Designing an antibody against a streptococcal cyclophilin-like protein

How can an antibody grip a surface where acids and bases lie among amides, hydroxyls and aromatic rings? Burying polar groups costs them their water, so the binder must offer replacement partners while matching the shape. The target here is a cyclophilin-like domain-containing protein from Streptococcus constellatus.

Target sequence: MQLTINGQIITVDWADNPTVTALYNQVKNQPIEIKVRDYASMEKVGKLPETLPSSNEQISTDAGDITLYNGRDLAFYYNPNNYSLTPIGKIQGMSKDEIRRLLTSQKEMTVRFSSTD

Starting antibody Fv: VH: DVQLQESGPSLVKPSQTLSLTCSVTGDSVSRNYWSWIRKFPGNRLEYMGYVLYPGGIYYNPSLKSRISITRDTSKNQYYLDLNSVTTEDTATYYCANNDNFYWGQGTLVTVSA VL: DIVLTQSPATLSVTPGNSVSLSCRASQSIQYLLHWYQQKSHESPRLLIKYADELESGIPSRFRGRGRGTRFRLSINSVETEDFGMYFCQQGYDYPLTFGGGTKLEIK

Structure prediction before any mutation:
């Protein structure tokens, strides 16, 4: 499964849980593209087209964490927090500052999940 | 429309705990970020922290040993507790939500012997 | 913490004239700067979000601009209702911080 943000390919260490499996199965059928915007000076957030099952864990988020809230609100973090969320993945190959600059580079960003197969 | 209203004592003695309530209408405290902000005499504003459902919290490091922000979703309220207050904690206290776009009217709390 | 420095501290203006208020950040905050107005005995009122987006219900004589470390709030043809305090706030990093304010007063 491949992630792009504004067309830039983002390397992700995907979480191993039923939620990520469900996301992958939807992406095999059709790529998912959503708009994300700033929320609470912490994250870029957008809604998935369909609600996924929750696999909540108590996690410490930081720049690069990708999570799901209430089965539908997909979040890309650029500041730290600690709360119960479904982990989706973690951005690899970028520093925290690079991730914050990427995720605050535009007010609205397009994220796309696609099959690598 | 979202409305926020602060309530609590207007006078607190030094070394006591300052406790405030924010009552919310027009939205649920089980959604979004819910913040406390204070304005000191002389117009200096300080962001104190937030609570986020289902259990996210943030406290400004300048206050973290003294501050607690909690919520009660059944009453649609959230709370500020600030321990061990001094006269330097005299300020107008505001509750606010979602990037501080909506603010309550504020409540002046004076810390005096 | 990111320090926001507002200038001038006080700005005296005759109604009908235009003004520009400054907010400078101690580091780049991209576009994540918001402007508030506060009149005596009132809560802060959002004017501009994300540097340049006019909030619904705010008169078009208010305009925000800037990116990075330098931001300005312009008020074209100041009206008597515009007098009061103006604050900038950054939303780039926690703790969120505010400028010291600019008092806009009648000349």
């Amino acid at each position: 499964m491949q992630l792009t943000i504004n067309g830039q390919i983002i390397t992700v260490d995907w979480a191993d849980n039923p939620t990520v499996t469900a996301l992958y199965n939807q992406v095999k059928n059709q790529p998912i593209e959503i708009k994300v915007r700033d929320y609470a000076s912490m994250e870029k957030v957008g809604k998935l087209p369909e609600t996924l099952p929750s696999s909540n864990e108590q996690i410490s988020t930081d720049a690069g964490d990708i999570t799901l809230y209430n089965g539908r609100d997909l979040a890309f973090y650029y500041n730290p927090n600690n709360y119960s969320l479904t982990p989706i993945g973690k951005i690899q190959g970028m520093s925290k500052d690079e991730i914050r600059r990427l995720l605050t580079s535009q007010k609205e960003m397009t994220v796309r999940f696609s099959s690598t197969d | 429309d979202v409305q926020l209203q602060e309530s609590g004592p207007s006078l607190v003695k030094p070394s006591q705990t300052l406790s405030l309530t924010c009552s919310v209408t027009g939205d649920s405290v089980s959604r979004n970020y819910w913040s406390w902000i204070r304005k000191f005499p002389g117009n200096r504003l300080e962001y104190m922290g937030y609570v986020l459902y289902p259990g996210g919290i943030y406290y400004n490091p300048s206050l973290k040993s003294r501050i607690s922000i909690t919520r009660d979703t059944s009453k649609n309220q959230y709370y500020l507790d600030l321990n061990s207050v001094t006269t330097e904690d005299t300020a107008t206290y505001y509750c606010a939500n979602n990037d501080n776009f909506y603010w309550g009217q504020g409540t002046l709390v004076t810390v005096s012997a | 913490d990111i320090v926001l420095t507002q200038s001038p501290a006080t700005l005296s203006v005759t109604p009908g004239n235009s003004v520009s208020l400054s907010c400078r950040a101690s580091q780049s905050i991209q576009y994540l700067l918001h402007w508030y107005q506060q009149k005596s005995h009132e809560s802060p009122r959002l004017l501009i979000k994300y540097a340049d987006e006019l909030e619904s219900g705010i008169p078009s004589r208010f305009r925000g601009r800037g990116r990075g470390t330098r931001f300005r709030l312009s008020i074209n043809s100041v009206e008597t209702e515009d007098f009061g305090m103006y604050f900038c706030q950054q939303g780039y990093d926690y703790p969120l911080t505010f400028g010291g304010g600019t008092k806009l007063e009648i000349k």

Every structure and binding verdict here is a prediction from modelling, not a measurement. Binder residues carry VH or VL, unprefixed residues belong to the target, and numbering runs sequentially along each chain. Each variant is made from, and compared with, the best so far, called the working design.

1. Problem: VH Y33 in CDR-H1 rests against Y39, A40 and M42. In CDR-L3, VL G91 hydrogen-bonds to S41 through its backbone, and VL L96 grazes S41. True or false: VH Y33L with VL G91T/L96F strengthens predicted binding. Solution: True, and this becomes the working design. The threonine hydrogen-bonds to S41, the leucine only brushes P80 and N81, and the phenylalanine finds no lasting partner. A hydroxyl may suit S41, though credit cannot be divided.

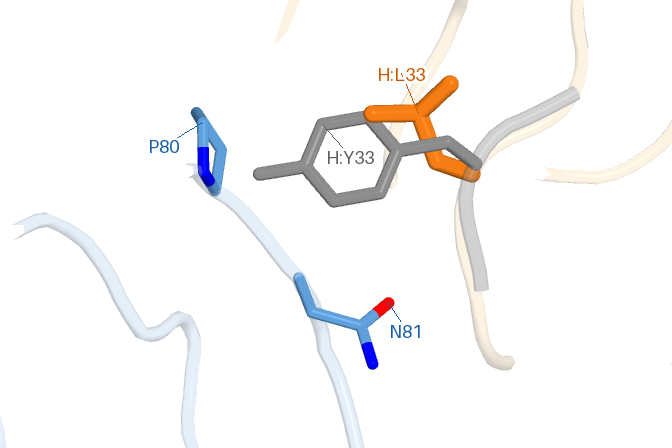
VH Y33L near P80 and N81, with the old side chain gray, the new one orange and target residues blue. The close-ups each come from a single predicted structure, whose polar contacts are dashed; the text goes by what most predictions agree on, which may be fewer bonds.

2. Problem: VH L52 in CDR-H2 lies against P80, N81 and N82. VL Y50 in CDR-L2 contacts D38 and hydrogen-bonds to K107 and the A40 and S41 backbone. Is VH L52T with VL Y50F beneficial? Solution: No, it is predicted to be inconsequential. The threonine just reaches N82, and the phenylalanine retains D38 and K107, suggesting that the lost hydroxyl is dispensable here.

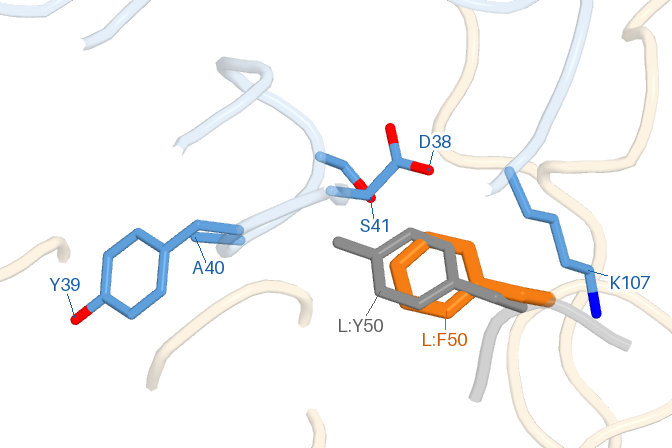
VL Y50F beside D38, A40, S41 and K107.

3. Problem: VH L33 brushes P80 and N81, VH L52 covers P80 through N82, and VL D52 forms a salt bridge with K107. Would you expect VH L33F/L52N with VL D52G to destabilise the complex? Solution: Yes, severely, in the model. The binder shifts, the phenylalanine meeting A40 and M42 and the asparagine bonding to N81. These gains probably cannot repay the lost salt bridge and altered fit.

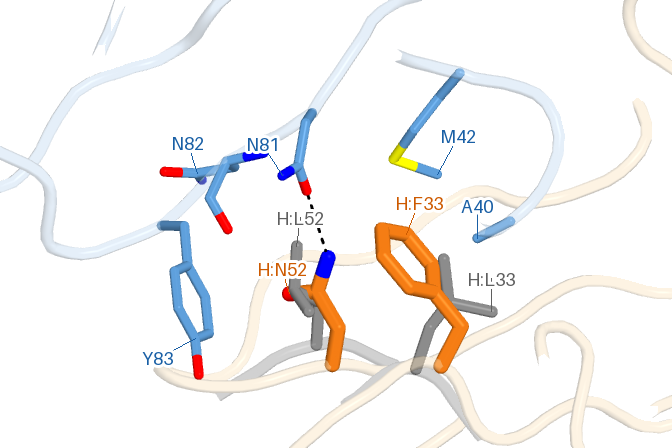
VH L33F/L52N among A40, M42, N81 and N82.

4. Problem: VH N32 shares a backbone hydrogen bond with N82, VL H34 grazes S41, and VL T91 bonds to S41. After VH N32Q with VL H34N/T91N, does predicted binding go down? Solution: No, it stays level, and the working design stands. The glutamine merely skims Y39 and VL N34 has no stable contact, but VL N91 keeps the S41 bond, so either small polar side chain seems adequate there.

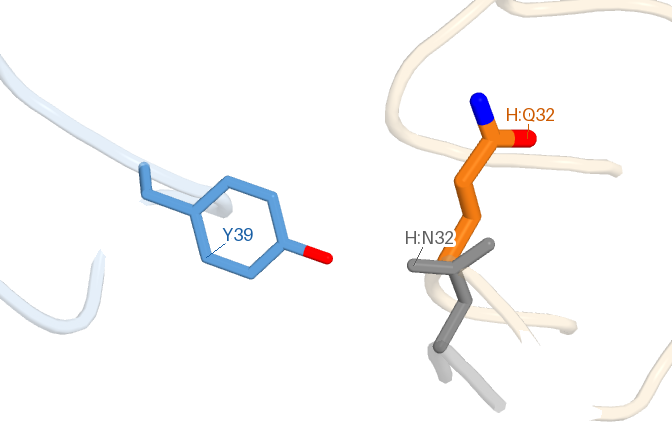
VH N32Q near Y39.

5. Problem: VH D99 in CDR-H3 contacts A40 and hydrogen-bonds to S41, while VL D93 pairs with R100. Does VH D99N with VL D93V compromise predicted binding? Solution: No, it is an improvement and is carried forward. Both new side chains touch the target only lightly, and VH N32 gains a bond to N81. The contacts hardly explain this; perhaps the carboxylates cost more to desolvate than they returned.

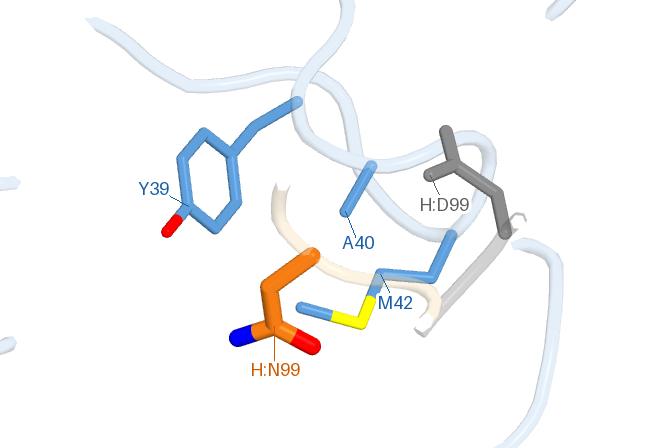
VH D99N near Y39, A40 and M42.

6. Problem: VH N32 engages N81, N82 and Y83, and the VH Y53 backbone bonds to N82. VL Y31 in CDR-L1 hydrogen-bonds to D38, K44 and the Q106 backbone. True or false: VH N32Y/Y53M with VL Y31F strengthens predicted binding. Solution: False; it weakens. Both VH replacements make only glancing contact. The phenylalanine preserves packing but loses those hydrogen bonds, plausibly leaving buried charges short of partners.

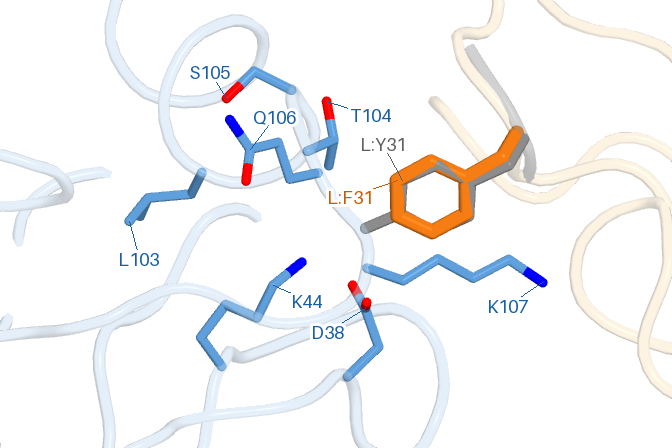
VL Y31F amid D38, K44, T104, Q106 and K107.

7. Problem: VH N32 holds N81 through Y83, VH L33 brushes P80 and N81, and VL V93 grazes R100. Can VH N32D/L33Y with VL V93E be regarded as beneficial? Solution: No, it is predicted to be highly detrimental. The aspartate bonds to Y39 and the tyrosine to E43 and N81, but the binder moves and VH L52 loses N81 and N82. The glutamate pairs with R100 yet approaches D97, which may repel it.

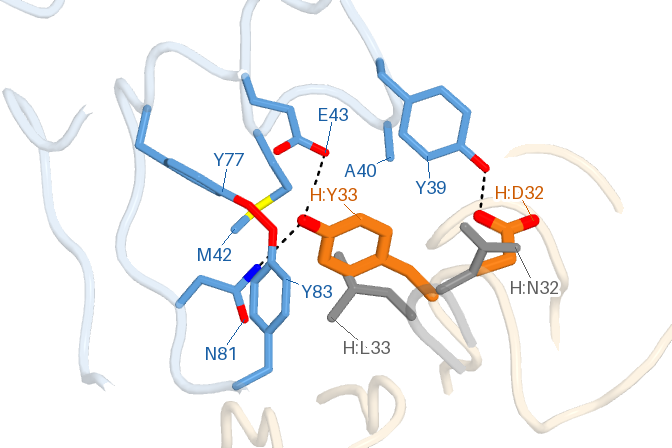
VH N32D/L33Y near Y39, M42, E43 and N81.

8. Problem: VH P54 skims S60 and N82, VL Y50 bonds to the A40 and S41 backbone, and VL Y92 in CDR-L3 leans on R100. Would you expect VH P54V with VL Y50F/Y92T to destabilise the complex? Solution: Yes, the model destabilises it greatly. The valine backbone bonds to S60, but the threonine scarcely reaches R100. Since VL Y50F was tolerated earlier, suspicion falls on the other substitutions.

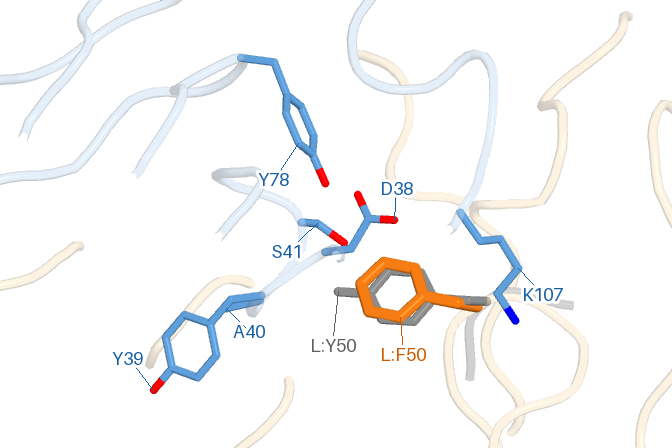
VL Y50F beside D38, S41, Y78 and K107.

9. Problem: VL D52 and VL E53 form salt bridges with K107, the latter also with R37, and VL Y92 rests on R100. Does predicted binding fall after VL D52Q/E53T/Y92Q? Solution: Yes, steeply. The salt bridges vanish, and VL Q92 trades R100 for a hydrogen bond to T104. Neutral polar groups apparently serve these basic residues poorly.

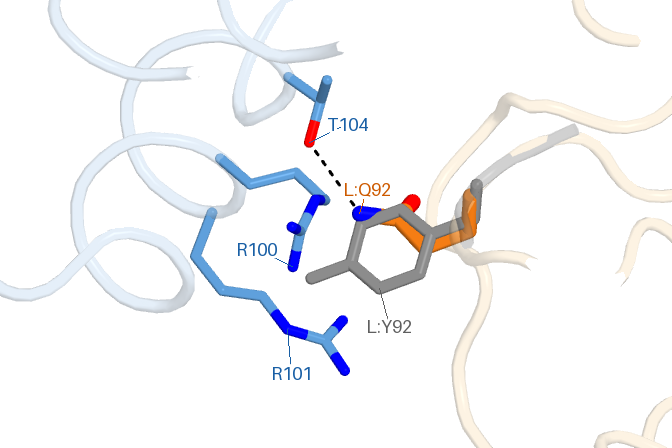
VL Y92Q near R100, R101 and T104.

10. Problem: VH L52 lies against N81 and N82, and VL Y94 grazes P80. Does VH L52G with VL Y94E compromise predicted binding? Solution: Yes, it does. The glycine gives up the leucine's packing, while the glutamate only brushes P80, whose nonpolar ring presumably offers a charge little.

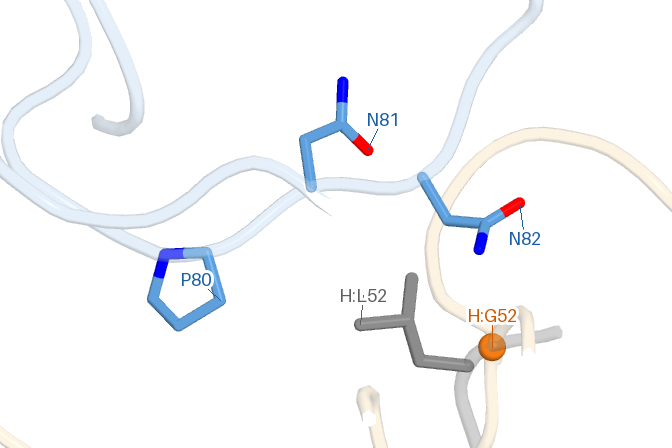
VH L52G near P80, N81 and N82.

11. Problem: VH Y50 and VL Y94 each touch P80 lightly. True or false: VH Y50K with VL Y94N strengthens predicted binding. Solution: False; it gets weaker. The lysine finds no regular partner and the asparagine still grazes P80. Nearby contacts with N81 and N82 disappear, so the rings may support neighbouring loops.

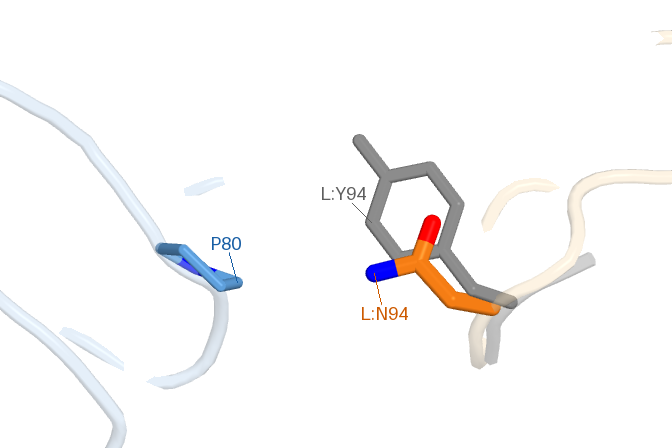
VL Y94N beside P80.

12. Problem: VL L32 nestles against S41, Y78 and T104, VL D52 pairs with K107, and VL Y92 contacts R100. Is VL L32K/D52Y/Y92F beneficial? Solution: No, it is predicted to be very detrimental. No reliable binding geometry emerges, so new contacts are unknown. Burying a lysine and removing a salt bridge are possible causes.

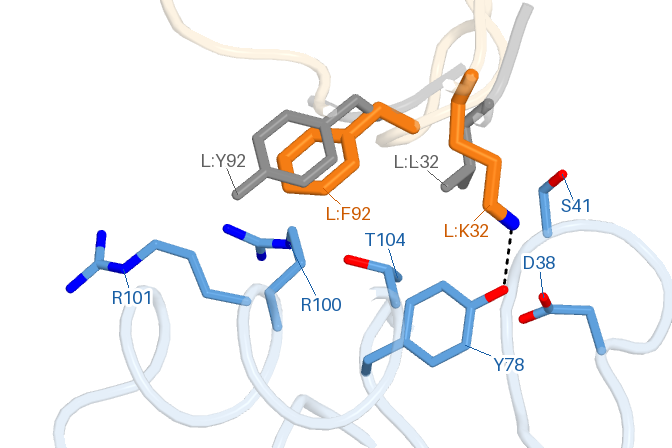
VL L32K/Y92F with S41, Y78, R100 and T104.

13. Problem: VH N99 skims Y39, A40 and M42. VL Q30 hydrogen-bonds to T104 and the R101 backbone, and VL L32 fits against S41, Y78 and T104. Would you expect VH N99W with VL Q30H/L32Y to destabilise the complex? Solution: Yes, the predicted loss is large. The tryptophan covers A40 through M42, the histidine bonds to the T104 backbone and the tyrosine to D38. However, VL Y31 loses its packing with T104 and VL Y92 with R100, suggesting that added bulk displaces established contacts.

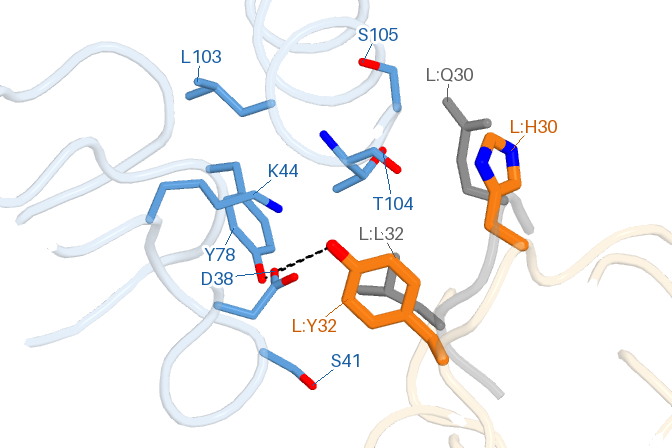
VL Q30H/L32Y among D38, S41, Y78 and T104.

14. Problem: VH L33 brushes P80 and N81, VH Y53 bonds through its backbone to N82, and VL Y92 does likewise to R100. After VH L33F/Y53F with VL Y92F, does predicted binding go down? Solution: Yes, it declines. VH F33 meets M42 and VL F92 meets R100 and R101, but both backbone bonds go. Extra nonpolar contact seemingly fails to compensate.

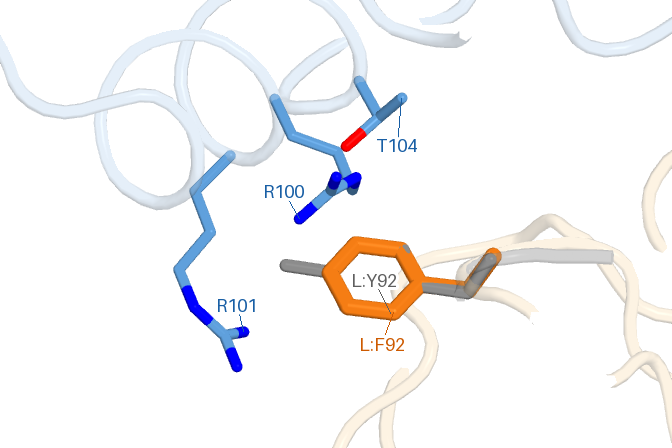
VL Y92F beside R100, R101 and T104.

15. Problem: VH L52 rests on N81 and N82, VH P54 skims S60 and N82, and VL Y94 grazes P80. Does VH L52G/P54G with VL Y94W compromise predicted binding? Solution: No, it improves on the working design and replaces it. VH G54 makes backbone hydrogen bonds with N82, VH L33 and VH Y50 settle on M42, and the tryptophan brushes N79 and P80. Glycines probably let CDR-H2 fold closer. VH L52G also appeared in a weaker variant, so its company evidently matters.

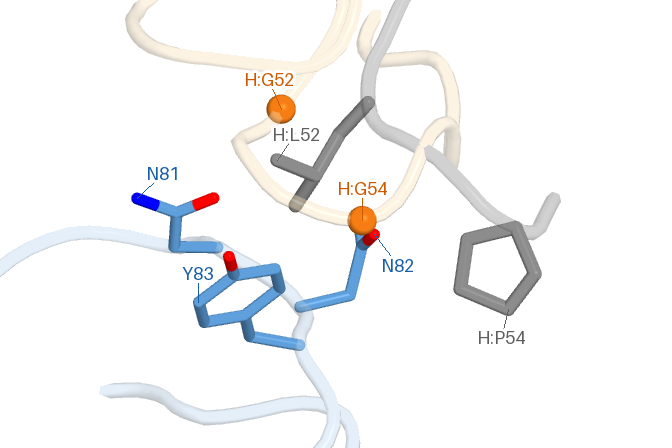
VH L52G/P54G near N81, N82 and Y83.

16. Problem: VH G54 and VH G56 bond to N82 through their backbones, while VL Y92 bonds to N79 and rests on R100. True or false: VH G54T/G56N with VL Y92W strengthens predicted binding. Solution: False; it becomes much weaker. The threonine adds a bond to Q58, the asparagine to S60 and the tryptophan to T104, while VH Y58 loses its packing on N82. Contacts explain this poorly; loop strain is a possibility.

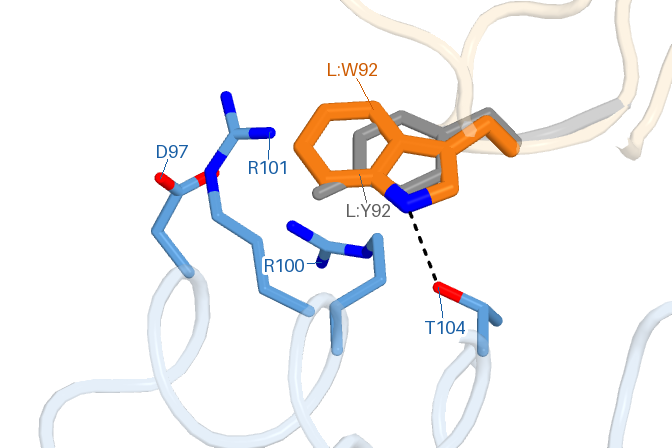
VL Y92W near D97, R100, R101 and T104.

17. Problem: VH Y53 now bonds to E43 and N81 and rests on Y39 and Y83. VH Y58 embraces P80 through N82, and VL V93 contacts R100. Can VH Y53F/Y58N with VL V93Y be regarded as beneficial? Solution: No, it is strongly detrimental in the model. R100 contact survives, but the phenylalanine loses E43 and N81, and the asparagine only grazes P80. The intervening glycines release N82, suggesting that the flanking tyrosines anchor this loop.

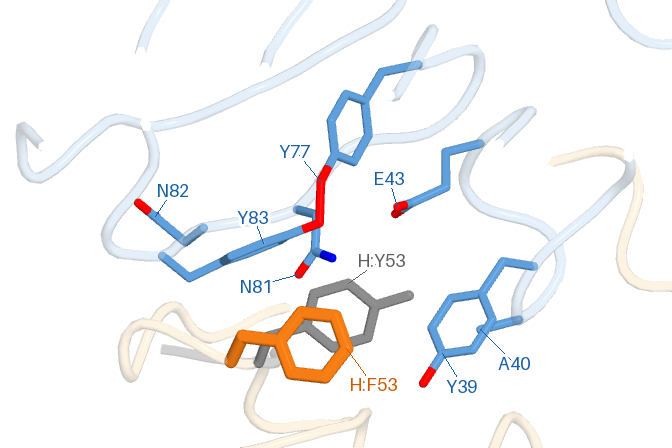
VH Y53F among Y39, E43, N81 and Y83.

18. Problem: VH G54 bonds to N82, VL Y50 contacts D38, S41 and K107, and VL D52 pairs with K107. Would you expect VH G54P with VL Y50M/D52Y to destabilise the complex? Solution: Yes, it is predicted to be far less stable. The proline meets Y69 and Y83 but loses N82, the methionine loses S41, and the tyrosine's hydrogen bond to K107 replaces a salt bridge. Loop stiffening and lost charge pairing may both contribute.

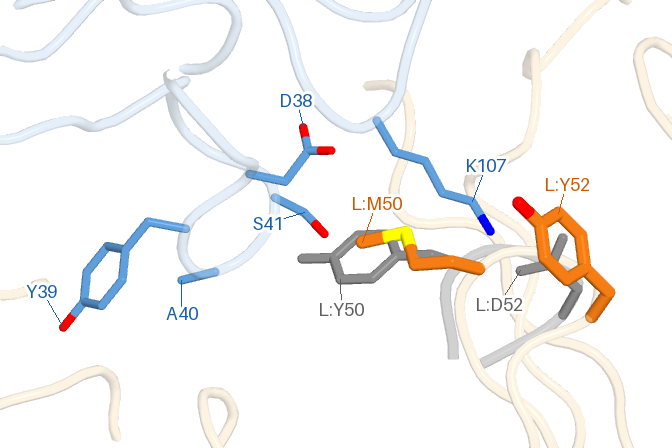
VL Y50M/D52Y near D38, S41 and K107.

The best design overall is variant 15, carrying VH Y33L/L52G/P54G/D99N and VL G91T/D93V/Y94W/L96F. Its modelled interface is confident, and its predicted binding is far better than at the start.

Final sequence: VH: DVQLQESGPSLVKPSQTLSLTCSVTGDSVSRNLWSWIRKFPGNRLEYMGYVGYGGGIYYNPSLKSRISITRDTSKNQYYLDLNSVTTEDTATYYCANNNNFYWGQGTLVTVSA VL: DIVLTQSPATLSVTPGNSVSLSCRASQSIQYLLHWYQQKSHESPRLLIKYADELESGIPSRFRGRGRGTRFRLSINSVETEDFGMYFCQQTYVWPFTFGGGTKLEIK

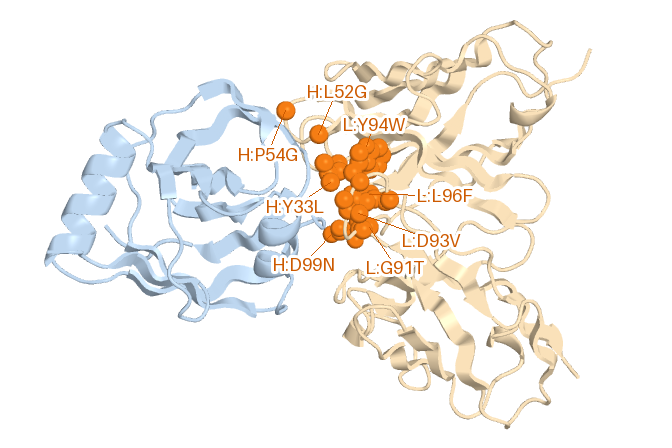
The final complex, with the target pale blue, the binder pale orange and side chains that differ from the start as orange spheres.

What does this target want? Substitutions always came in groups, so individual preferences remain inferences. Around P80 through Y83, the predictions favor a glycine-rich CDR-H2 offering its backbone to N82, flanked by VH Y53, which reaches E43, and VH Y58. They favor leucine at VH 33 against M42, a small polar side chain at VL 91 for S41, and an aromatic at VL 94.

Along the rest of the site, they favor VL Y31 with its hydroxyl for D38 and K44, VL Q30 and VL L32 against T104, acids at VL 52 and 53 for K107, and VL Y92 with VL V93 against R100.

They argue against aromatics at VH 33, replacing the CDR-H2 glycine at VH 54, bulk or charge at VL 32, and acids at VL 93 or VH 99. Every variant that replaced VL D52 or VL Y92 is predicted to bind less well, even when it gained contacts.